# Substitutions in a minibinder against a pRiA4b Orf3-like protein

The target is a bacterial protein containing a plasmid pRiA4b Orf3-like domain, and the binder is a helical miniprotein of 63 residues. All structures and binding effects described here are computed, and none has been measured.

Target sequence: MTAHRPLVLASPIYQLKITLKVLRPLIWRRFQVPGDYTLDRLHRVIQRVMGWTDTHLHEFIVRRRHHGTSSDEWEGPPVVSERSARLCDVAPREKARFVYVYDFGDSWEHDLLVEKIVEPQPGQRYPVCLAGQHACPPEDCGGYPGYSDFVSAISNPKHPEHAEMLEWVGGAFDPWAFDLDGVNRALKRFRQT

Starting binder: KMTVEELERLIREGKEAKREFRRNRGPEVIRRLVSEEFIERMEKFGSLFKFLDFLYFLLRALR

Here is the predicted structure of the unmutated complex.
């Protein structure tokens, strides 16, 4: 028995490299998303890829245009709505670059690079994380100087704040670690929304 | 419409509140660090951290 089903053309897949600026050694992730994602949905993927909790505001900056939350609750200058801007429209070619900023106080700036635009692989679910290096700074650690101070405190048992900082972060933090499987478990849960 | 001076004042309040929040201080301690105006605006916005981020965004736009 053959039944005709409508052909659905799959969105192209964007392979993105996101790199947190300023800090050394570099903190980065390589991941894949459908190109028809809105920037709002891309933001939610980035939060999971980095391991943050979306407790702060964010923006995307594409060729000097700021994309973020619309002004419906907002008395500030207008920005382009990230809910209506699609990744494939704002970054239509390989090697395109744009910026993601999370937390306007701590100012975590990231470079995004479109490494590849490919067809979906059969059997592969998206989004998916392919690789990365180093732990993301903890939420609210105080930006670049605060992270430097935090790492100094937790790495030296004689530091006056050693015990306090370890307790604050939950007992342990390894700046060199990256848990690819953990990120992909979070992305599996995200796909079910 | 907020002035730069009002924004800078609210930002100073928010930074101190965020600092005490990181130290696991209770909400009563944090409320004493900020003005009634801060609380009123923050409540309409729905989040201390997002409200503070919004203030930084406004200040950046005025410069």
């Amino acid at each position: 028995m053959t039944a005709h089903r409508p052909l659905v053309l799959a969105s192209p897949i964007y392979q993105l490299k996101i790199t947190l600026k300023v800090l050394r050694p570099l903190i980065w992730r390589r991941f894949q998303v459908p190109g028809d994602y809105t920037l709002d949905r891309l933001h939610r993927v980035i939060q999971r890829v980095m391991g943050w909790t979306d407790t702060h505001l964010h923006e995307f900056i594409v060729r000097r245009r700021h994309h973020g939350t619309s002004s419906d609750e907002w008395e500030g200058p207008p920005v382009v709505s990230e809910r209506s801007a699609r990744l494939c429209d704002v970054a239509p070619r390989e090697k395109a670059r744009f910026v993601y900023v999370y937390d306007f106080g701590d100012s975590w700036e990231h470079d995004l690079l479109v490494e590849k635009i490919v067809e979906p692989q059969p059997g592969q679910r998206y989004p998916v994380c392919l690789a990365g290096q180093h732990a993301c700074p903890p939420e609210d650690c105080g930006g670049y100087p605060g992270y430097s101070d935090f790492v100094s405190a937790i790495s030296n048992p004689k530091h006056p704040e050693h015990a306090e900082m370890l307790e604050w972060v939950g007992g342990a933090f390894d700046p060199w670690a990256f848990d690819l499987d953990g990120v992909n478990r979070a992305l599996k849960r995200f796909r079910q929304t | 419409k907020m002035t730069v001076e009002e924004l800078e004042r609210l930002i100073r309040e928010g930074k101190e509140a965020k600092r005490e929040f990181r130290r696991n201080r209770g909400p009563e301690v944090i409320r004493r660090l900020v003005s009634e105006e801060f609380i009123e605006r923050m409540e309409k916005f729905g989040s201390l951290f997002k409200f503070l981020d919004f203030l930084y965004f406004l200040l950046r736009a005025l410069r």

The site on the target consists mostly of loops, spanning Asp54 to Leu57, Glu73 to Val79, Asp103 to Asp106, and Asp140, with Glu59 and His66 contributed by strands. It mixes acidic side chains with aromatic and aliphatic ones. Each trial modifies the reference, meaning the best design so far, which is replaced only when a variant improves on it.

## Helix 3 and the target's Glu75

Trial 1 introduces R41Q in helix 3, where the binder's Arg41 only grazes the target's Glu75. With R41Q, the predicted hold on the target is essentially unchanged. Gln41 finds no lasting partner, and the binder's Phe57 loses contact with the target's Trp74. The arginine apparently contributes little.

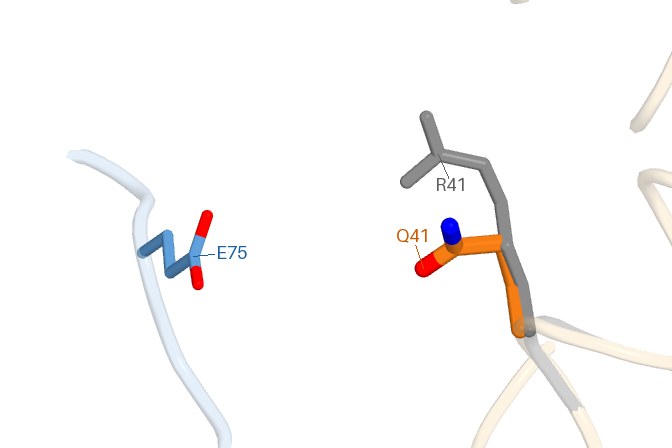
R41Q beside the target's Glu75, with the old side chain gray, the new one orange and target residues blue. Dashes in these pictures mark polar contacts in a single prediction; the text follows the consensus of the predictions, so the two can differ.

## Helix 4 and the target's His56 and Phe104 loops

Trial 2 introduces D53S. The binder's Asp53 hydrogen-bonds to the target's His56 and to the backbone of Leu57 and Phe104, resting against these residues and the like-charged Asp103. As a result of D53S, much of the predicted affinity is lost. The variant cannot be placed reliably on the target. Serine is probably too short to bridge the two loops.

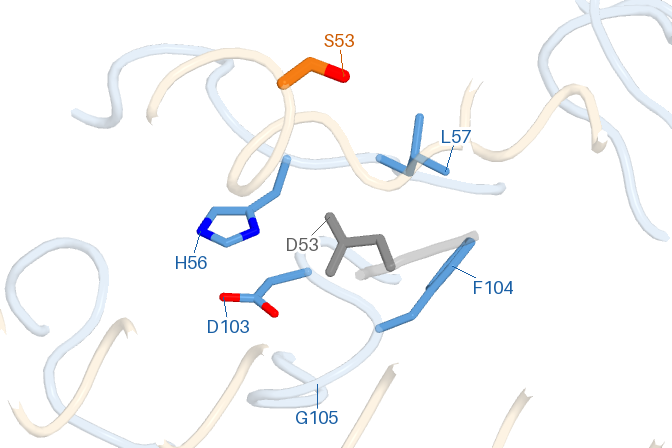
D53S, overlaid on the earlier pose, with the target's His56, Leu57, Asp103 and Phe104.

Trial 3 makes D53M, replacing the same hydrogen-bonding aspartate with a flexible, nonpolar side chain. The model suggests that this leaves affinity far lower than before. The binding mode is again uncertain. Any relief from repulsion by the target's Asp103 seems to be outweighed by the loss of the carboxylate's hydrogen bonds.

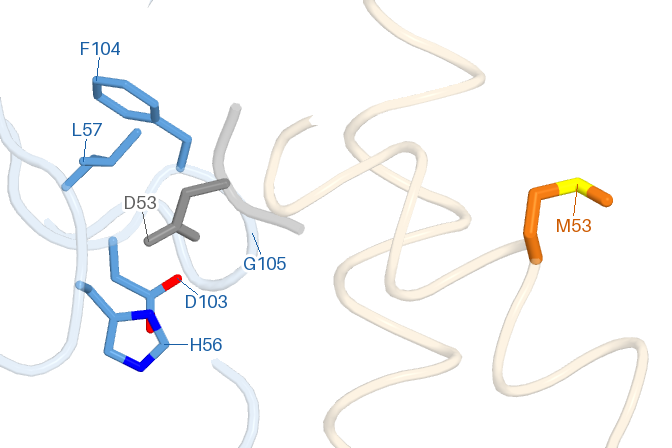
D53M, overlaid on the earlier pose, with the target's His56, Leu57, Asp103 and Phe104.

Trial 4 makes D53I, putting a branched hydrocarbon between those two target loops. Relative to the reference, predicted binding deteriorates sharply. No dependable placement emerges. Isoleucine cannot hydrogen-bond through its side chain and would presumably leave the target's polar groups unpaired.

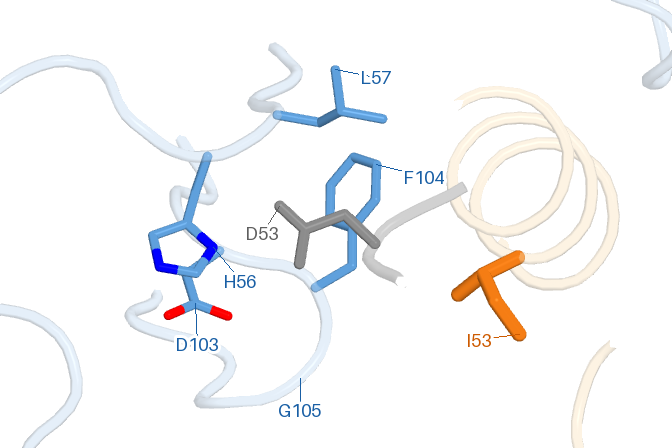
D53I, overlaid on the earlier pose, with the target's His56, Leu57, Asp103 and Phe104.

Trial 5 combines K50S/Y56F. The binder's Lys50 lies along the target's Thr55, His56 and Leu57, while its Tyr56 covers Phe104 and Gly105. This form is predicted to grip the target less tightly. Its position on the target is unresolved. Losing the lysine's length and charge or the tyrosine's hydroxyl could each matter, and the trial does not separate them.

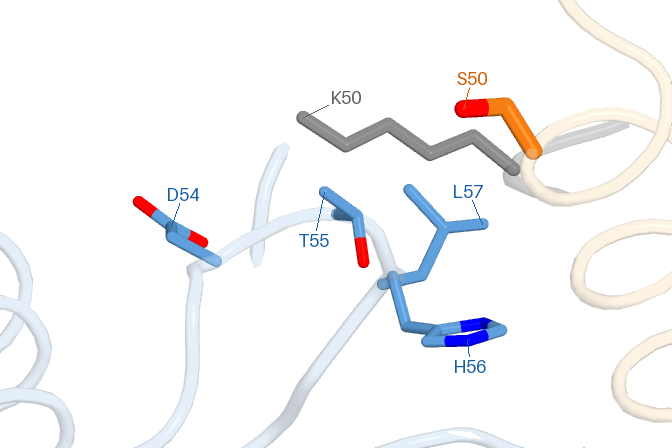
K50S beside the target's Asp54, Thr55, His56 and Leu57.

## Helix 1 and the target's Asp140

Trial 6 introduces R22L in helix 1. The binder's Arg22 leans on the target's Asp140 and hydrogen-bonds to its backbone. The substitution is predicted to enhance affinity, and the variant becomes the reference. Leu22 only brushes Asp140, so the contacts do not explain the gain. Leucine may be less costly to immobilize and shield from water than a long, charged arginine.

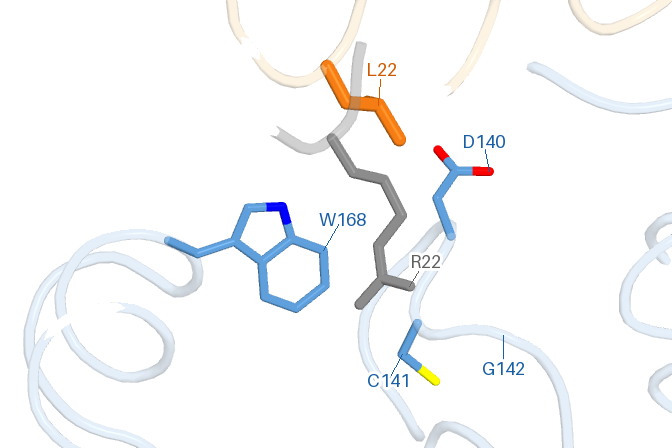
R22L beside the target's Asp140, Cys141, Gly142 and Trp168.

## Aromatic residues along the binder's face

Trial 7 introduces F54Y in helix 4, where the binder's Phe54 rests on the target's Trp74. With F54Y, the modelled hold tightens, and the substitution joins R22L in the reference. Tyr54 keeps the Trp74 contact and adds a hydrogen bond to the backbone of the target's Glu75, which the binder's Leu58 now also touches. The hydroxyl probably helps by securing the loop without sacrificing ring contact.

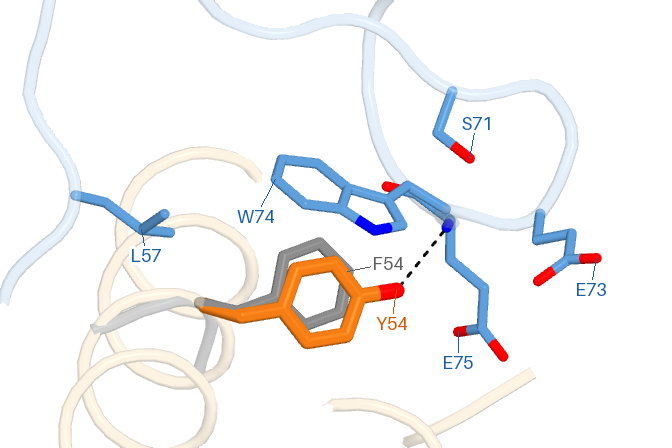
F54Y beside the target's Glu73, Trp74 and Glu75.

Trial 8 makes Y56M, removing the binder ring that lies over the target's Phe104 and Gly105. As a result, predicted affinity is lost. Met56 reaches Gly105 but not Phe104, which suggests that a thin, flexible chain covers this loop less well than tyrosine does.

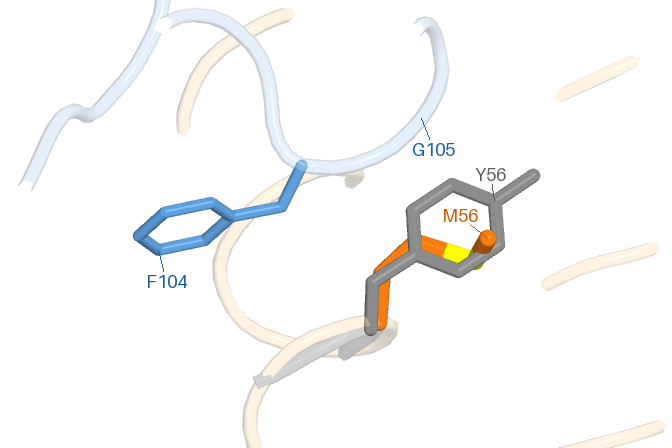
Y56M beside the target's Phe104 and Gly105.

Trial 9 combines Y54H/L58F. The binder's Tyr54 contacts the target's Trp74 and bonds to the Glu75 backbone, and its Leu58 also meets Glu75. The model suggests that the pair leaves affinity lower than before. His54 touches Trp74 and Glu75 without the hydrogen bond, and Phe58 touches Glu75 and Gly76. Elsewhere, the binder's Phe45 and Phe57 gain the target's Glu73 and Trp74, respectively, while its Phe49 loses Asp140. The added contacts may not repay the missing bond, although neither substitution is tested alone.

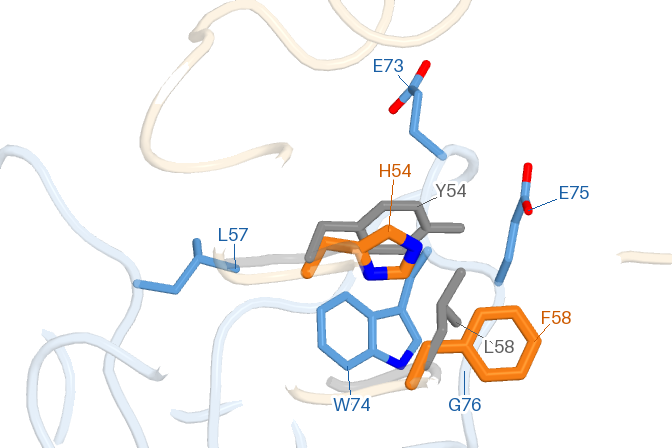
Y54H/L58F beside the target's Glu73, Trp74, Glu75 and Gly76.

Trial 10 combines F21L/F49L. The binder's Phe21, in helix 1, has no persistent target contact, whereas its Phe49, in helix 4, touches the target's His56 and Asp140. Predicted binding improves, and both substitutions are carried forward. Leu21 remains out of contact, and Leu49 retains only His56. The contacts offer no explanation. The smaller side chains might let the binder's helices settle more favorably, but neither can be credited individually.

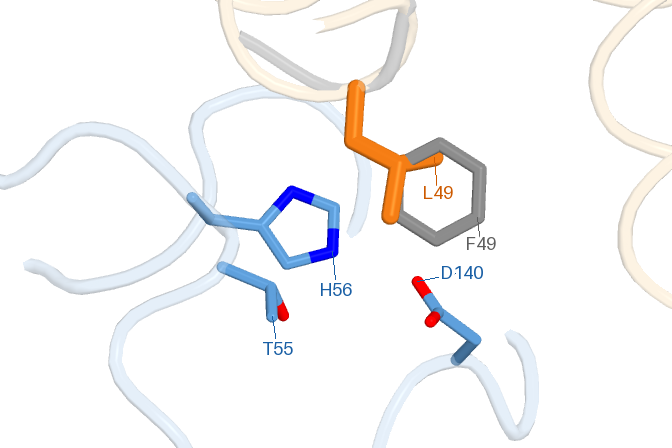
F49L beside the target's Thr55, His56 and Asp140.

Trial 11 combines R41Y/F57T. In the current reference, the binder's Arg41 forms a salt bridge with the target's Glu75, and its Phe57 spans Pro77, Val79 and Phe104. This form is expected to grip the target far less tightly. Tyr41 makes no stable contact and Thr57 keeps only Phe104, although the binder's Tyr54 now also rests against Glu75. Threonine's short, branched side chain may fill the site poorly and strain the helix, but R41Y could share the responsibility.

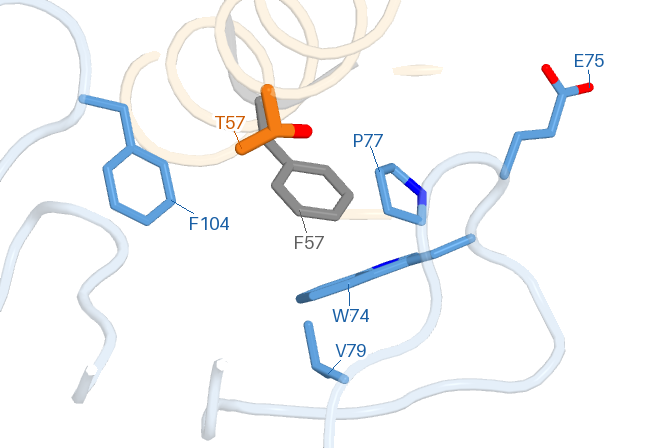
F57T beside the target's Trp74, Pro77, Val79 and Phe104.

## The junction of the target's His56, Leu57 and Phe104

Trial 12 introduces D53Q. The binder's Asp53 still hydrogen-bonds to the target's His56 and the Leu57 and Phe104 backbone, close to Asp103. The substitution is predicted to be strongly affinity-reducing. No reliable complex is obtained. Glutamine can form hydrogen bonds, but it is longer and uncharged, so polarity alone appears insufficient.

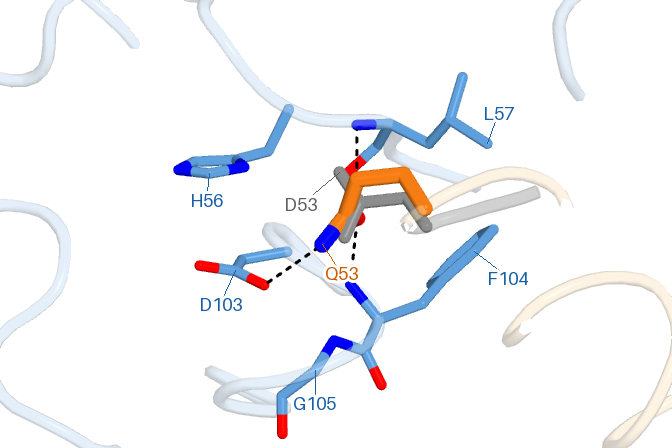
D53Q, overlaid on the earlier pose, with the target's His56, Leu57, Asp103 and Phe104.

Trial 13 applies D53S to the current reference, shortening the side chain that links the two target loops. With D53S, the predicted hold loosens greatly. This time the contacts can be read: Ser53 bonds to the target's His56 and touches Leu57, but both backbone hydrogen bonds are gone. The binder's Lys50 also loses His56 and Leu57, and its Arg41 loses the Glu75 salt bridge. The aspartate thus seems to position its neighbors as well.

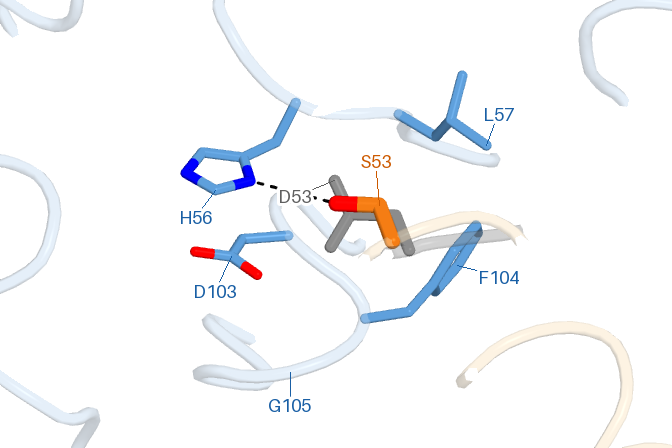
D53S beside the target's His56, Leu57, Asp103 and Phe104.

Trial 14 makes D53E, extending the carboxylate at this junction by one methylene. As a result, predicted affinity falls steeply. Glu53 reproduces the aspartate's hydrogen bonds and also presses against the target's Asp103. However, the binder's Lys18 loses its contact and salt bridge with the target's Asp140, and its Tyr56 loses Phe104. The extra length probably shifts the binder, preserving local bonds at the expense of others.

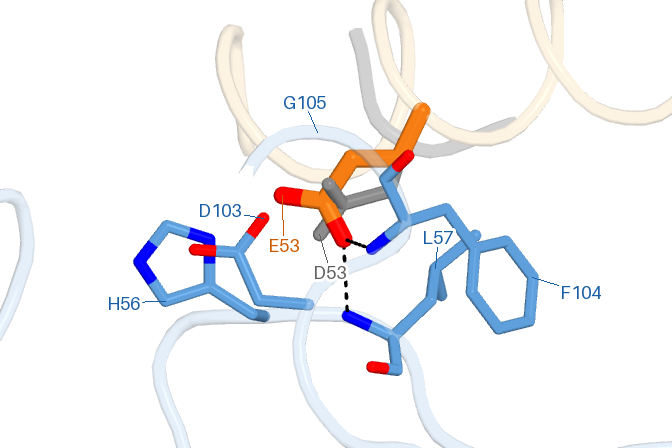
D53E beside the target's His56, Leu57, Asp103 and Phe104.

## The target's Trp74 loop and its surroundings

Trial 15 returns to R41Q, now that the binder's Arg41 pairs with the target's Glu75. The model suggests that affinity stays about where it was, and Arg41 is kept. Gln41 has no steady contact. The salt bridge therefore seems dispensable, perhaps because water competes well for both charges.

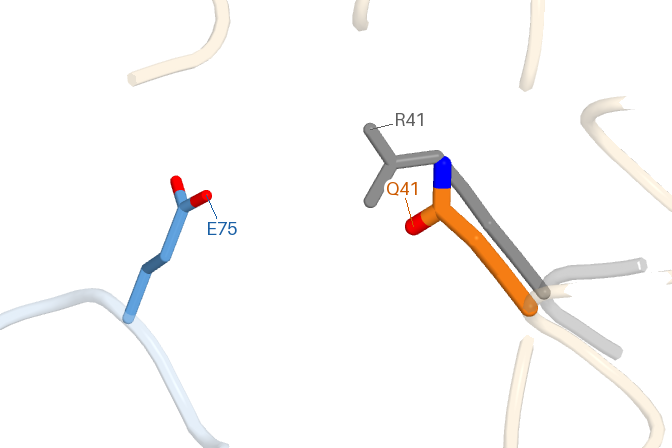
R41Q beside the target's Glu75.

Trial 16 makes F57Q, replacing the binder ring that meets the target's Pro77, Val79 and Phe104. Predicted binding persists roughly unchanged, and Phe57 stays in the reference. Gln57 touches Trp74 and Phe104. The binder's Leu58 and Ala61 also gain the target's Trp74, and its Tyr54 bonds to the Glu73 backbone. These contacts plausibly offset the lost ring, so an aromatic residue does not appear essential here.

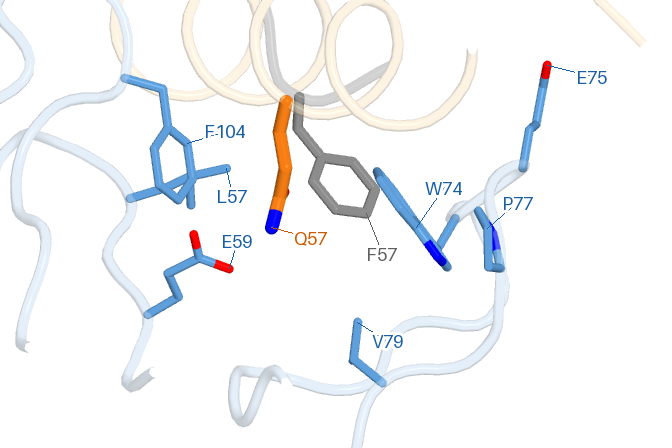
F57Q beside the target's Trp74, Pro77, Val79 and Phe104.

Trial 17 combines D53T/Y54K. The binder's Asp53 ties together the target's His56, Leu57 and Phe104, while its Tyr54 engages Trp74 and the Glu75 backbone. This form is predicted to grip the target far less tightly. Its placement is uncertain. The other results at position 53 suggest that losing the aspartate could suffice, but the effect of Y54K is not isolated.

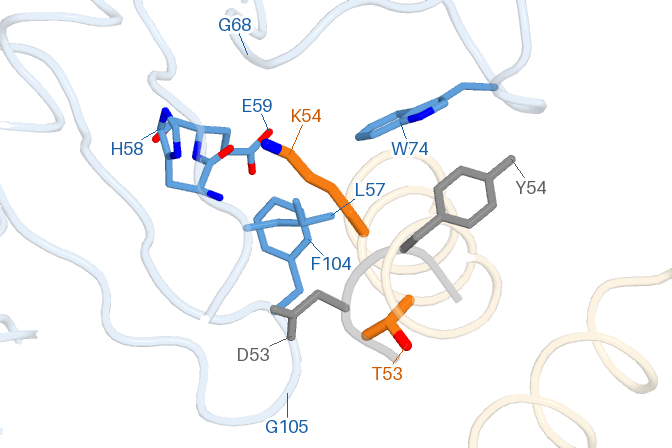
D53T/Y54K, overlaid on the earlier pose, with the target's Leu57, Glu59, Trp74 and Phe104.

## The final interface

The best design overall carries F21L/R22L/F49L/F54Y. Its interface is modelled with confidence, and its predicted binding is far better than that of the starting binder.

Final binder: KMTVEELERLIREGKEAKRELLRNRGPEVIRRLVSEEFIERMEKFGSLLKFLDYLYFLLRALR

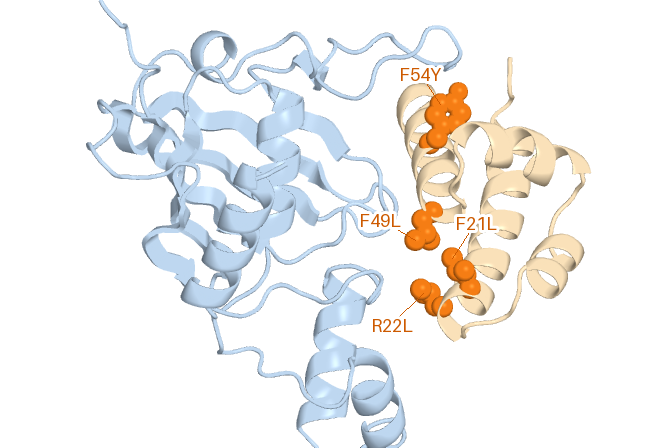
The final complex, with the target pale blue, the binder pale orange and side chains that differ from the start shown as orange spheres.

The predictions favor a binder anchored through helix 4, above all by aspartate at position 53, whose length and carboxylate appear matched to the target's His56 and the Leu57 and Phe104 backbone. They favor tyrosine at binder position 54, for ring contact with the target's Trp74 and a hydrogen bond to the Glu75 backbone, and tyrosine over methionine at position 56, against Phe104 and Gly105. Leucine is preferred to arginine at binder position 22, and leucines at 21 and 49 are favored as a pair.

The binder's Lys18 and Arg60 pair with the target's Asp140 and Glu59, and its Lys50 lines the His56 loop, although their individual contributions are untested. Binder positions 41 and 57 each tolerate glutamine. The predictions argue against the combinations K50S/Y56F, Y54H/L58F and R41Y/F57T, and most consistently against replacing Asp53, even with glutamate.